The starting design was a 63-residue minibinder that lay with its first helix and second strand against its target, a Roadblock/LC7 domain-containing protein from Nitrososphaerota.

Target sequence: MEDYKSFLEVLMVSNKNIRFSAICSLDGELLFQKRREDVKELFSLEETKKQLNQTIESWKTRAEIKDKIGNPLYSVTSYEKIKRMTISIDSEHLLFISMDNKNDEVEMLKKIDMKNISALLDIGLTTS

Starting binder sequence: SRPVRVRVSVPAPPNPTKADLIRLLGASYREAQRRDARAEEGRLLAVRVDVRGGRFIAVFEAD

The two are predicted to dock like this:
């Protein structure tokens, strides 16, 4: 539990484009969240919680066909101003990431490839 | 003043899962903060990680 909180702190440093990150349980509980302090808020806390709950319900719907095509691993939704990413951590937890929309989506997907979470941490963590 | 670097090395399971990596990095950061208070969130500049030889290795750099 505290390890998840500390992970989010490191994640927010690792990529300055990340505006918001959260770890949720599949039963709808927001366990931890972190917002970049120098970023103007797009959404209130209540709007954010509603969006997270909607994301969790959509995830459960996608998982209904897991016997046919497997468990959902991650999803990316790209808007003009932001990108959102939902990543399965394990059978009970999701990682949610919201970030500024940059013209480097291919590189972001490589960093977020869940076969190698360490690559995400390595590539995006260094700032000078 | 020069940045401080704190190196944390802990045992890692073979073929760590995403959950393992998240847990190990979070735990390593808490340990780094315990060793050197300058590794606090607001001062953290960079983190590098490596998994090799059965260990998870993280280096935290702080201002």
């Amino acid at each position: 539990m505290e390890d998840y909180k500390s992970f989010l702190e490191v994640l927010m440093v690792s990529n300055k484009n990340i505006r918001f990150s959260a770890i949720c349980s599949l039963d709808g509980e927001l366990l931890f969240q972190k917002r970049r302090e120098d970023v103007k808020e797009l959404f209130s806390l209540e709007e954010t919680k509603k969006q997270l709950n909607q994301t969790i319900e959509s995830w459960k719907t996608r998982a209904e066909i897991k016997d046919k095509i497997g468990n959902p691993l991650y999803s990316v939704t790209s808007y003009e101003k932001i990108k959102r990413m939902t990543i399965s951590i394990d059978s009970e937890h999701l990682l949610f990431i919201s970030m500024d929309n940059k013209n480097d989506e291919v590189e972001m997907l490589k960093k977020i490839d869940m076969k190698n979470i360490s690559a995400l941490l390595d590539i995006g963590l260094t700032t000078s | 003043s020069r940045p401080v670097r704190v190196r944390v090395s802990v045992p890692a399971p073979p073929n760590p899962t995403k959950a393992d990596l998240i847990r190990l990095l979070g735990a390593s950061y808490r340990e780094a903060q315990r060793r050197d208070a300058r590794a606090e969130e607001g001062r953290l500049l960079a983190v590098r990680v490596d998994v090799r030889g059965g260990r998870f290795i993280a280096v935290f750099e702080a201002d």

All structures and binding outcomes here were computed, and none was measured in an assay.

Binder helix 1 rested mainly on the target's N-terminal helix. Binder I22 met target Y4, F7 and I89, binder L25 met target F7, V10 and L121, and binder R23, Y29 and R30 covered more polar surface nearby. Binder K18 hydrogen-bonded to the backbone of target S88. On binder strand 2, L44, V47 and V49 together touched target V10, V13, S118, L121 and L125.

## Step 1: positions 41 and 48

The binder took E to Y at position 41 and R to V at position 48. Of the two designs, the starting one was predicted to bind far better.

In helix 2, binder E41 had formed a salt bridge with target K34 while sitting near the like charge of target E9. Binder R48, on strand 2, had only grazed target L125. Tyrosine would remove attraction and repulsion alike, but the variant had no reliable pose, and neither substitution could be blamed separately.

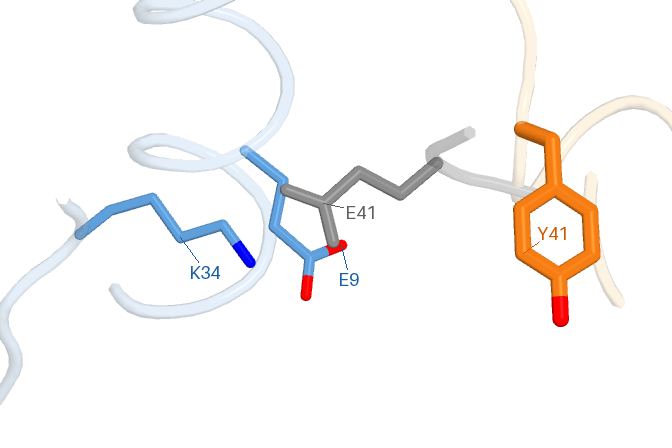
E to Y at position 41, overlaid on the earlier pose, with the old side chain gray, the new one orange, and target E9 and K34 blue. Only one of the repeated predictions is pictured each time, with dashes for its possible hydrogen bonds; a bond that most other predictions lack is treated as absent in the text.

## Step 2: position 30

R to Y at position 30 made the starting design a far worse binder in the prediction.

Binder R30 had rested against target E2 and S6, and with tyrosine no dependable complex emerged. This end of the target helix is acidic, so a flexible, positive side chain probably suited it better than a neutral ring.

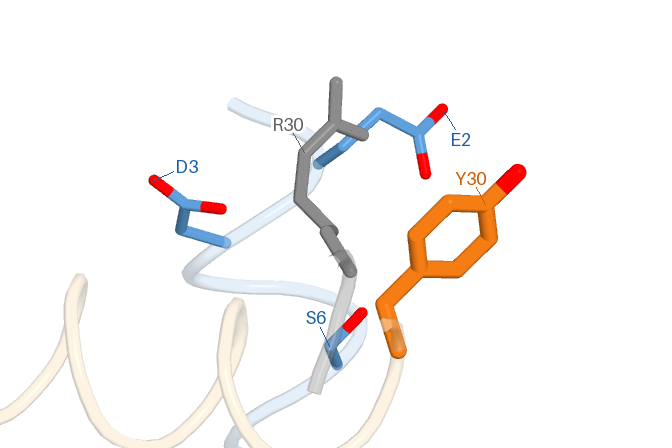
R to Y at position 30, beside target E2, D3 and S6.

## Step 3: positions 26, 41 and 49

With G to N at position 26, E to H at position 41 and V to R at position 49, engagement was expected to be severely impaired relative to the start.

Binder G26 had lightly touched target D3, S6 and F7, where a side chain might not fit. The variant, which could not be placed with confidence, also gave up the charge that paired with target K34 and put arginine where valine had met target S118 and L121. Any of these might have hurt.

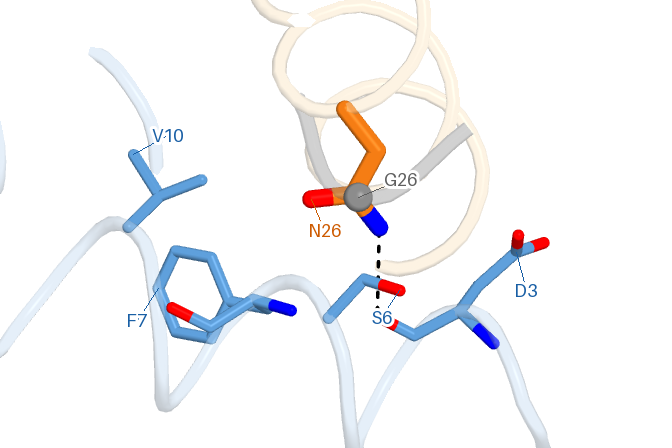
G to N at position 26, facing target D3, S6, F7 and V10.

## Step 4: positions 36, 45 and 54

This step combined D to N at position 36, L to E at position 45 and G to N at position 54. Between the start and the variant, the better predicted binder was the variant, which became the best design so far.

Binder positions 36 and 54 had no stable target contact before or after. On strand 2, binder L45 had only brushed target V13, whereas E45 packed against it and formed a salt bridge with target K16. The pose shifted: binder A19 met target D90, binder F60 met target V10, and binder A46 made a backbone hydrogen bond to target S14. Binder E41 left both target E9 and K34. The new charge pair may have helped, but it was not isolated, and all three substitutions were carried forward.

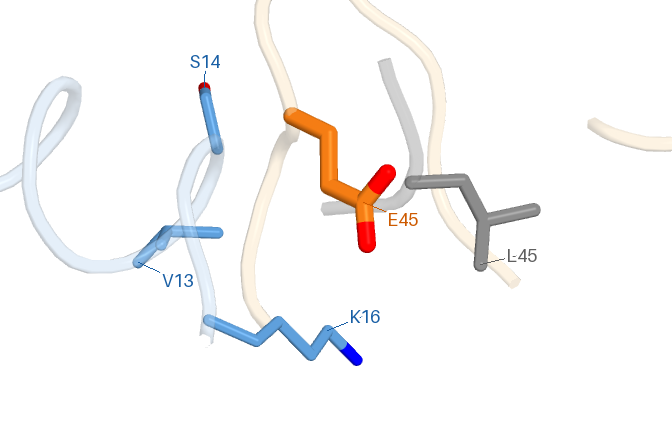
L to E at position 45 near target V13, S14 and K16, with the old binder overlaid on the new pose.

## Step 5: positions 22, 27 and 56

Together, I to W at position 22, A to H at position 27 and F to M at position 56 made computed binding far worse than in the best design so far.

Binder I22 had nestled among target Y4, F7 and I89, binder A27 had skimmed target D3, and binder F56 had no lasting target contact. Tryptophan may have overfilled the hydrophobic site, though there was no trustworthy pose to confirm it.

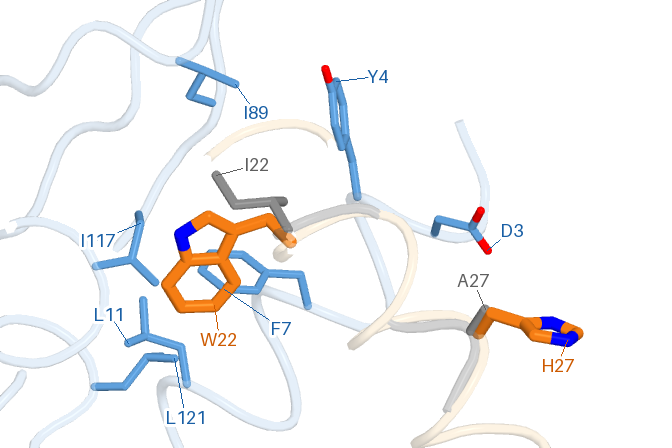
I to W at position 22 and A to H at position 27, overlaid on the earlier pose near target D3, Y4, F7 and I89.

## Step 6: positions 23 and 29

When the binder took on R to Y at position 23 and Y to V at position 29, its predicted engagement fell far below that of the best design so far.

Binder R23 had lain against target D3, and binder Y29 across target S6, E9 and V10. No convincing pose remained. Losing a positive charge beside an aspartate could have mattered, as could replacing a broad ring with valine, which is short and less suited to helices.

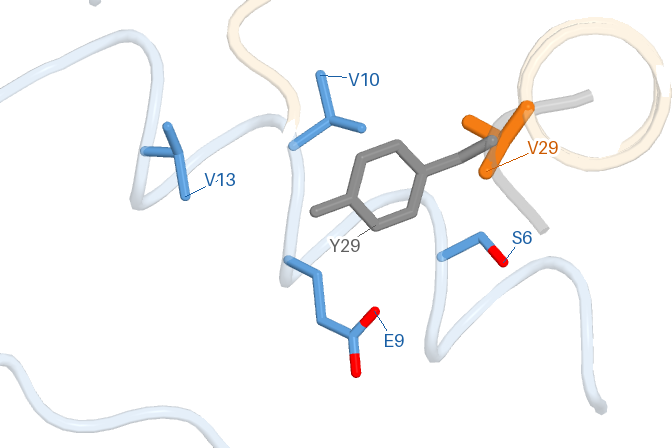
Y to V at position 29, opposite target S6, E9, V10 and V13.

## Step 7: positions 21, 43 and 49

The substitutions were L to Y at position 21, R to W at position 43 and V to I at position 49. Of this variant and the best design so far, the latter was modelled as much the better binder.

Binder R43, on strand 2, had leaned on target V13, while binder L21 and V49 no longer touched the target steadily. All three side chains grew, but the variant found no reliable placement, and the cause stayed unresolved.

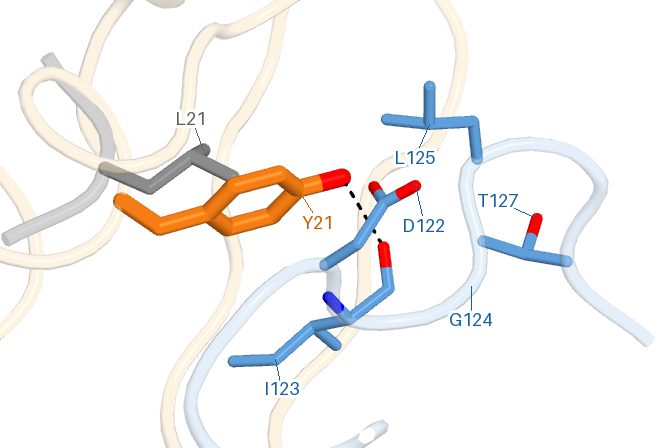
L to Y at position 21, with target D122, I123, G124, L125 and T127.

## Step 8: positions 28 and 51

S to A at position 28 and V to P at position 51 made predicted binding better than in the best design so far, and both were kept.

Neither new residue held a target contact, and binder V51 had only grazed target S128. The pose shifted, bringing binder L21 and L25 onto target L120 and giving binder K18 a hydrogen bond to the backbone of target L121. Binder L25 lost target V10, and binder A46 lost its bond to target S14. Alanine favors helices and proline stiffens loops, so the benefit may have come through the binder's own shape.

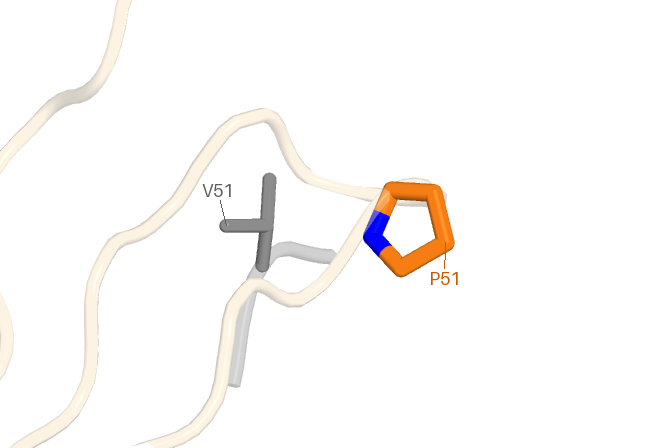
V to P at position 51, with the old binder overlaid on the new pose and no target residue near enough to draw.

## Step 9: positions 25, 30 and 60

Given L to Y at position 25, R to F at position 30 and F to L at position 60, the best design so far was expected to engage the target far less well.

Binder R30 had by now made a salt bridge with target D3 and hydrogen bonds to target S6 and the E2 backbone, none of which a phenylalanine side chain could supply. Binder L25 had touched target F7 and L120, and binder F60, on strand 3, target V10. The variant's pose was uncertain, although step 2 suggested that losing arginine could have been enough.

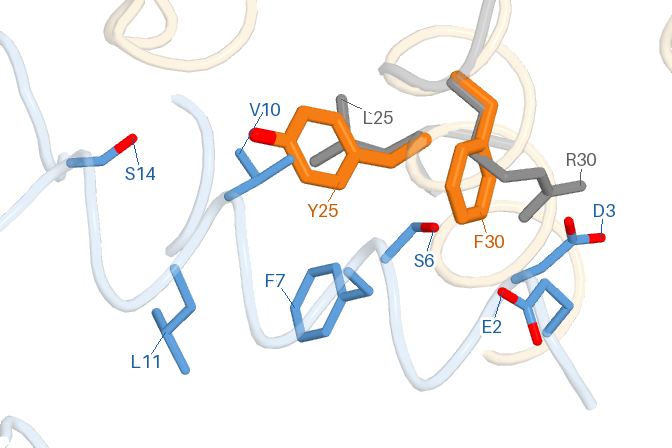
R to F at position 30 and L to Y at position 25, overlaid on the earlier pose near target E2, D3, S6, F7 and V10.

## Step 10: positions 29 and 43

The binder received Y to A at position 29 and R to A at position 43. Of the two designs, the best so far was the stronger predicted binder by a wide margin.

Binder Y29 had covered target S6, E9 and V10, but A29 scarcely reached S6 and V10. Binder R43 had formed a salt bridge with target D113, whereas A43 merely brushed target V13 and S14. Binder R23 and R30 also lost hydrogen bonds to target Y4 and E2, respectively. Trimming the two long side chains apparently loosened neighboring contacts too.

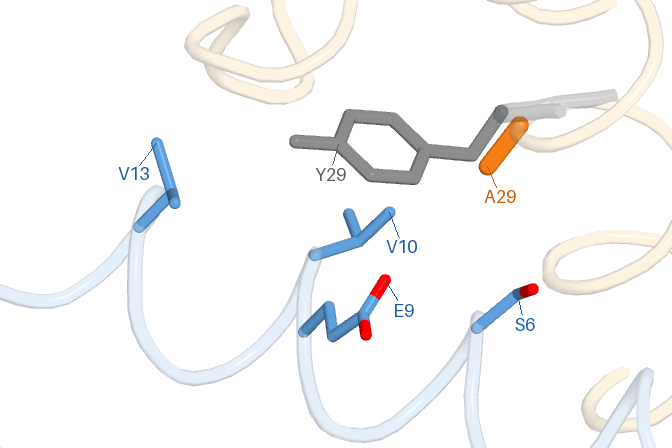
Y to A at position 29, beside target S6, E9, V10 and V13.

## Step 11: positions 26, 47 and 60

G to I at position 26, V to S at position 47 and F to M at position 60 left modelled binding far worse than in the best design so far.

Binder V47 had packed against target N116, and binder F60 against target V10. Isoleucine added bulk where binder G26 lay close to the target helix, so crowding was plausible, as in step 3. Without a credible pose, it could not be separated from lost packing.

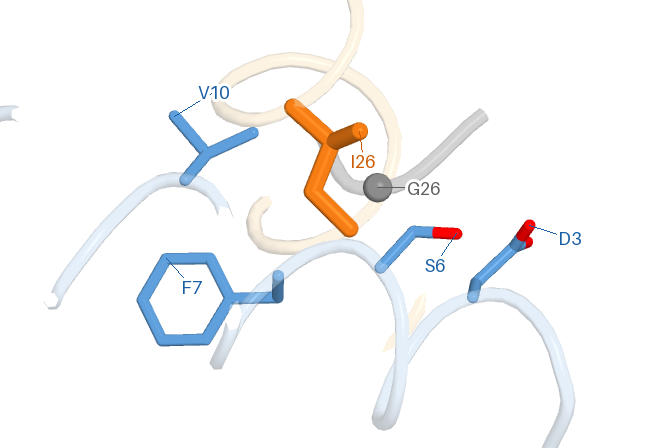
G to I at position 26, facing target D3, S6, F7 and V10.

## Step 12: position 39

With A to M at position 39, predicted engagement was enhanced over the best design so far, and the methionine was carried forward.

Neither residue at this helix 2 position made steady contact with the target. Elsewhere, binder L25 regained target V10. An indirect adjustment was possible, but the contacts did not show how methionine helped.

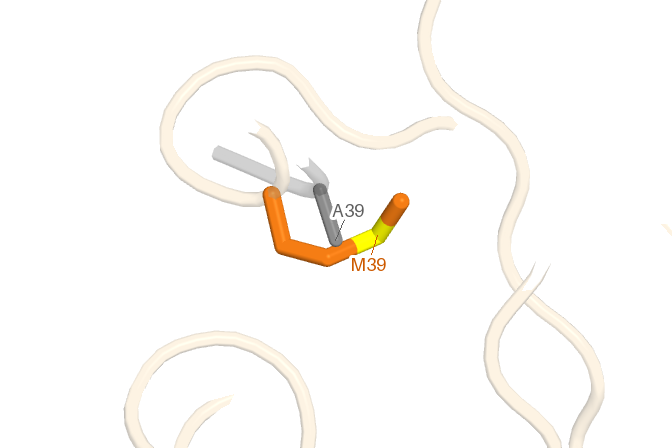
A to M at position 39, with no target residue close enough to show.

## Step 13: positions 23 and 33

This step paired R to K at position 23 with Q to H at position 33. Between the variant and the best design so far, the variant was the weaker predicted binder.

Binder K23 kept arginine's packing against target D3 and Y4, while binder H33 lost glutamine's faint touch on target E9. Binder R30 gained a hydrogen bond to target S6 and binder R43 met target V13, but binder L25 lost target V10. That hydrophobic loss may have outweighed the gains.

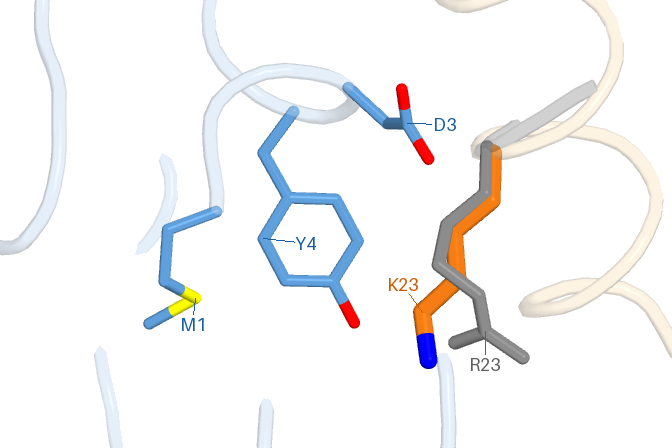
R to K at position 23, near target M1, D3 and Y4.

## Step 14: position 33

Q to K at position 33 left computed binding about the same as in the best design so far, and it was not kept.

Binder K33, in helix 1, formed a salt bridge with target E9, which glutamine had hardly reached. The cost of taking charged groups from water and ordering a flexible side chain may have cancelled the attraction.

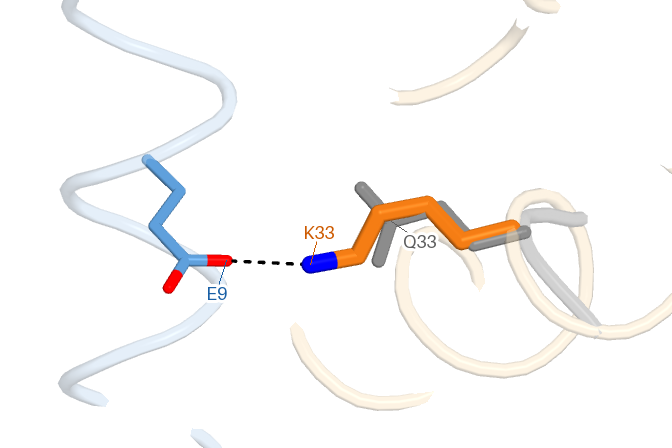
Q to K at position 33, beside target E9.

## Step 15: position 21

Once the best design so far took on L to F at position 21, its expected engagement was greatly impaired.

Binder L21 had rested on target L120, but F21 found no stable partner. Binder K18 and I22 also lost their contacts with target L121. The rigid ring probably fitted poorly where leucine had sat, in keeping with the tyrosine variant of step 7.

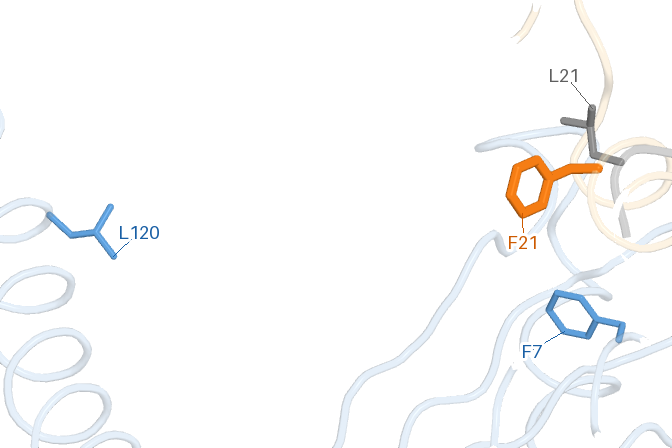
L to F at position 21, with target F7 and L120.

## Step 16: positions 25, 26 and 30

The variant carried L to F at position 25, G to E at position 26 and R to H at position 30. Of the two, the best design so far was predicted to bind far better than the variant.

The binder sat in a different pose. Where binder L25 had met target F7 and V10, F25 met target V10, V13, S14 and L120. Binder E26 lay on target V13, away from glycine's former neighbors, and binder H30 kept none of arginine's contacts with target E2, D3 and S6. The new packing seemingly could not make up for leaving the acidic end of the target helix.

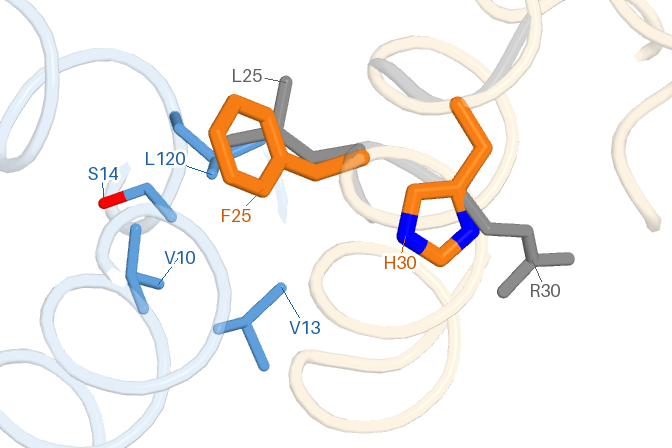
L to F at position 25 and R to H at position 30, with target V10, V13, S14 and L120 and the old binder overlaid on the new pose.

## The best design and what the target favored

The best design overall came from step 12 and was predicted to bind far better than the start. It carried S to A at position 28, D to N at position 36, A to M at position 39, L to E at position 45, V to P at position 51 and G to N at position 54.

Final binder sequence: SRPVRVRVSVPAPPNPTKADLIRLLGAAYREAQRRNARMEEGRLEAVRVDPRGNRFIAVFEAD

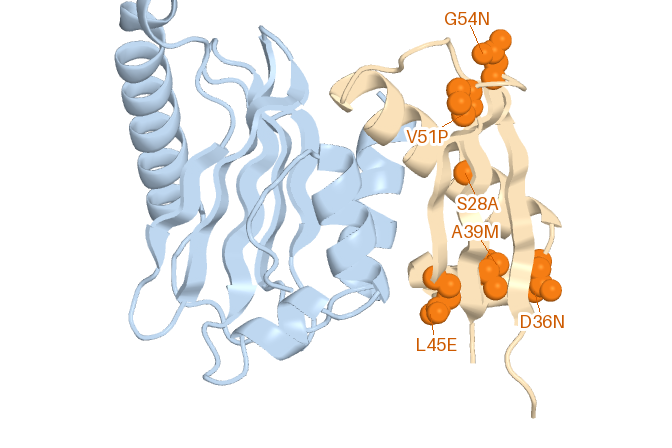
The final complex, with the target pale blue, the binder pale orange and the side chains that differ from the start as orange spheres.

Its interface was modelled with confidence, yet among the substituted residues only E45 contacted the target, by then through a backbone hydrogen bond to target N116 instead of the earlier salt bridge. Binder V47 also met target N116, binder L44 made a backbone hydrogen bond to target S14, and binder F60 rested on target V10.

The predictions favored preserving the contact face of binder helix 1. That meant aliphatic side chains at 21, 22 and 25 for the hydrophobic surface around target F7, V10, I89, L120 and L121, glycine at 26, and a broad tyrosine at 29 over target E9 and V10. Positive residues flanked them: binder K18 bonded to the backbone of target S88 and L121, binder R23 lay against target D3 and Y4, and binder R30 engaged target E2, D3 and S6.

The clearest things to avoid were aromatic rings at binder positions 21 and 30, each disfavored by a single substitution. Added bulk at 22, 25 or 26 and a smaller residue at 29 also fared poorly, though only in combinations, and an extra salt bridge from 33 brought no clear gain. Overall, the predictions favored keeping this aliphatic face and its positive flanks while adjusting the binder around them.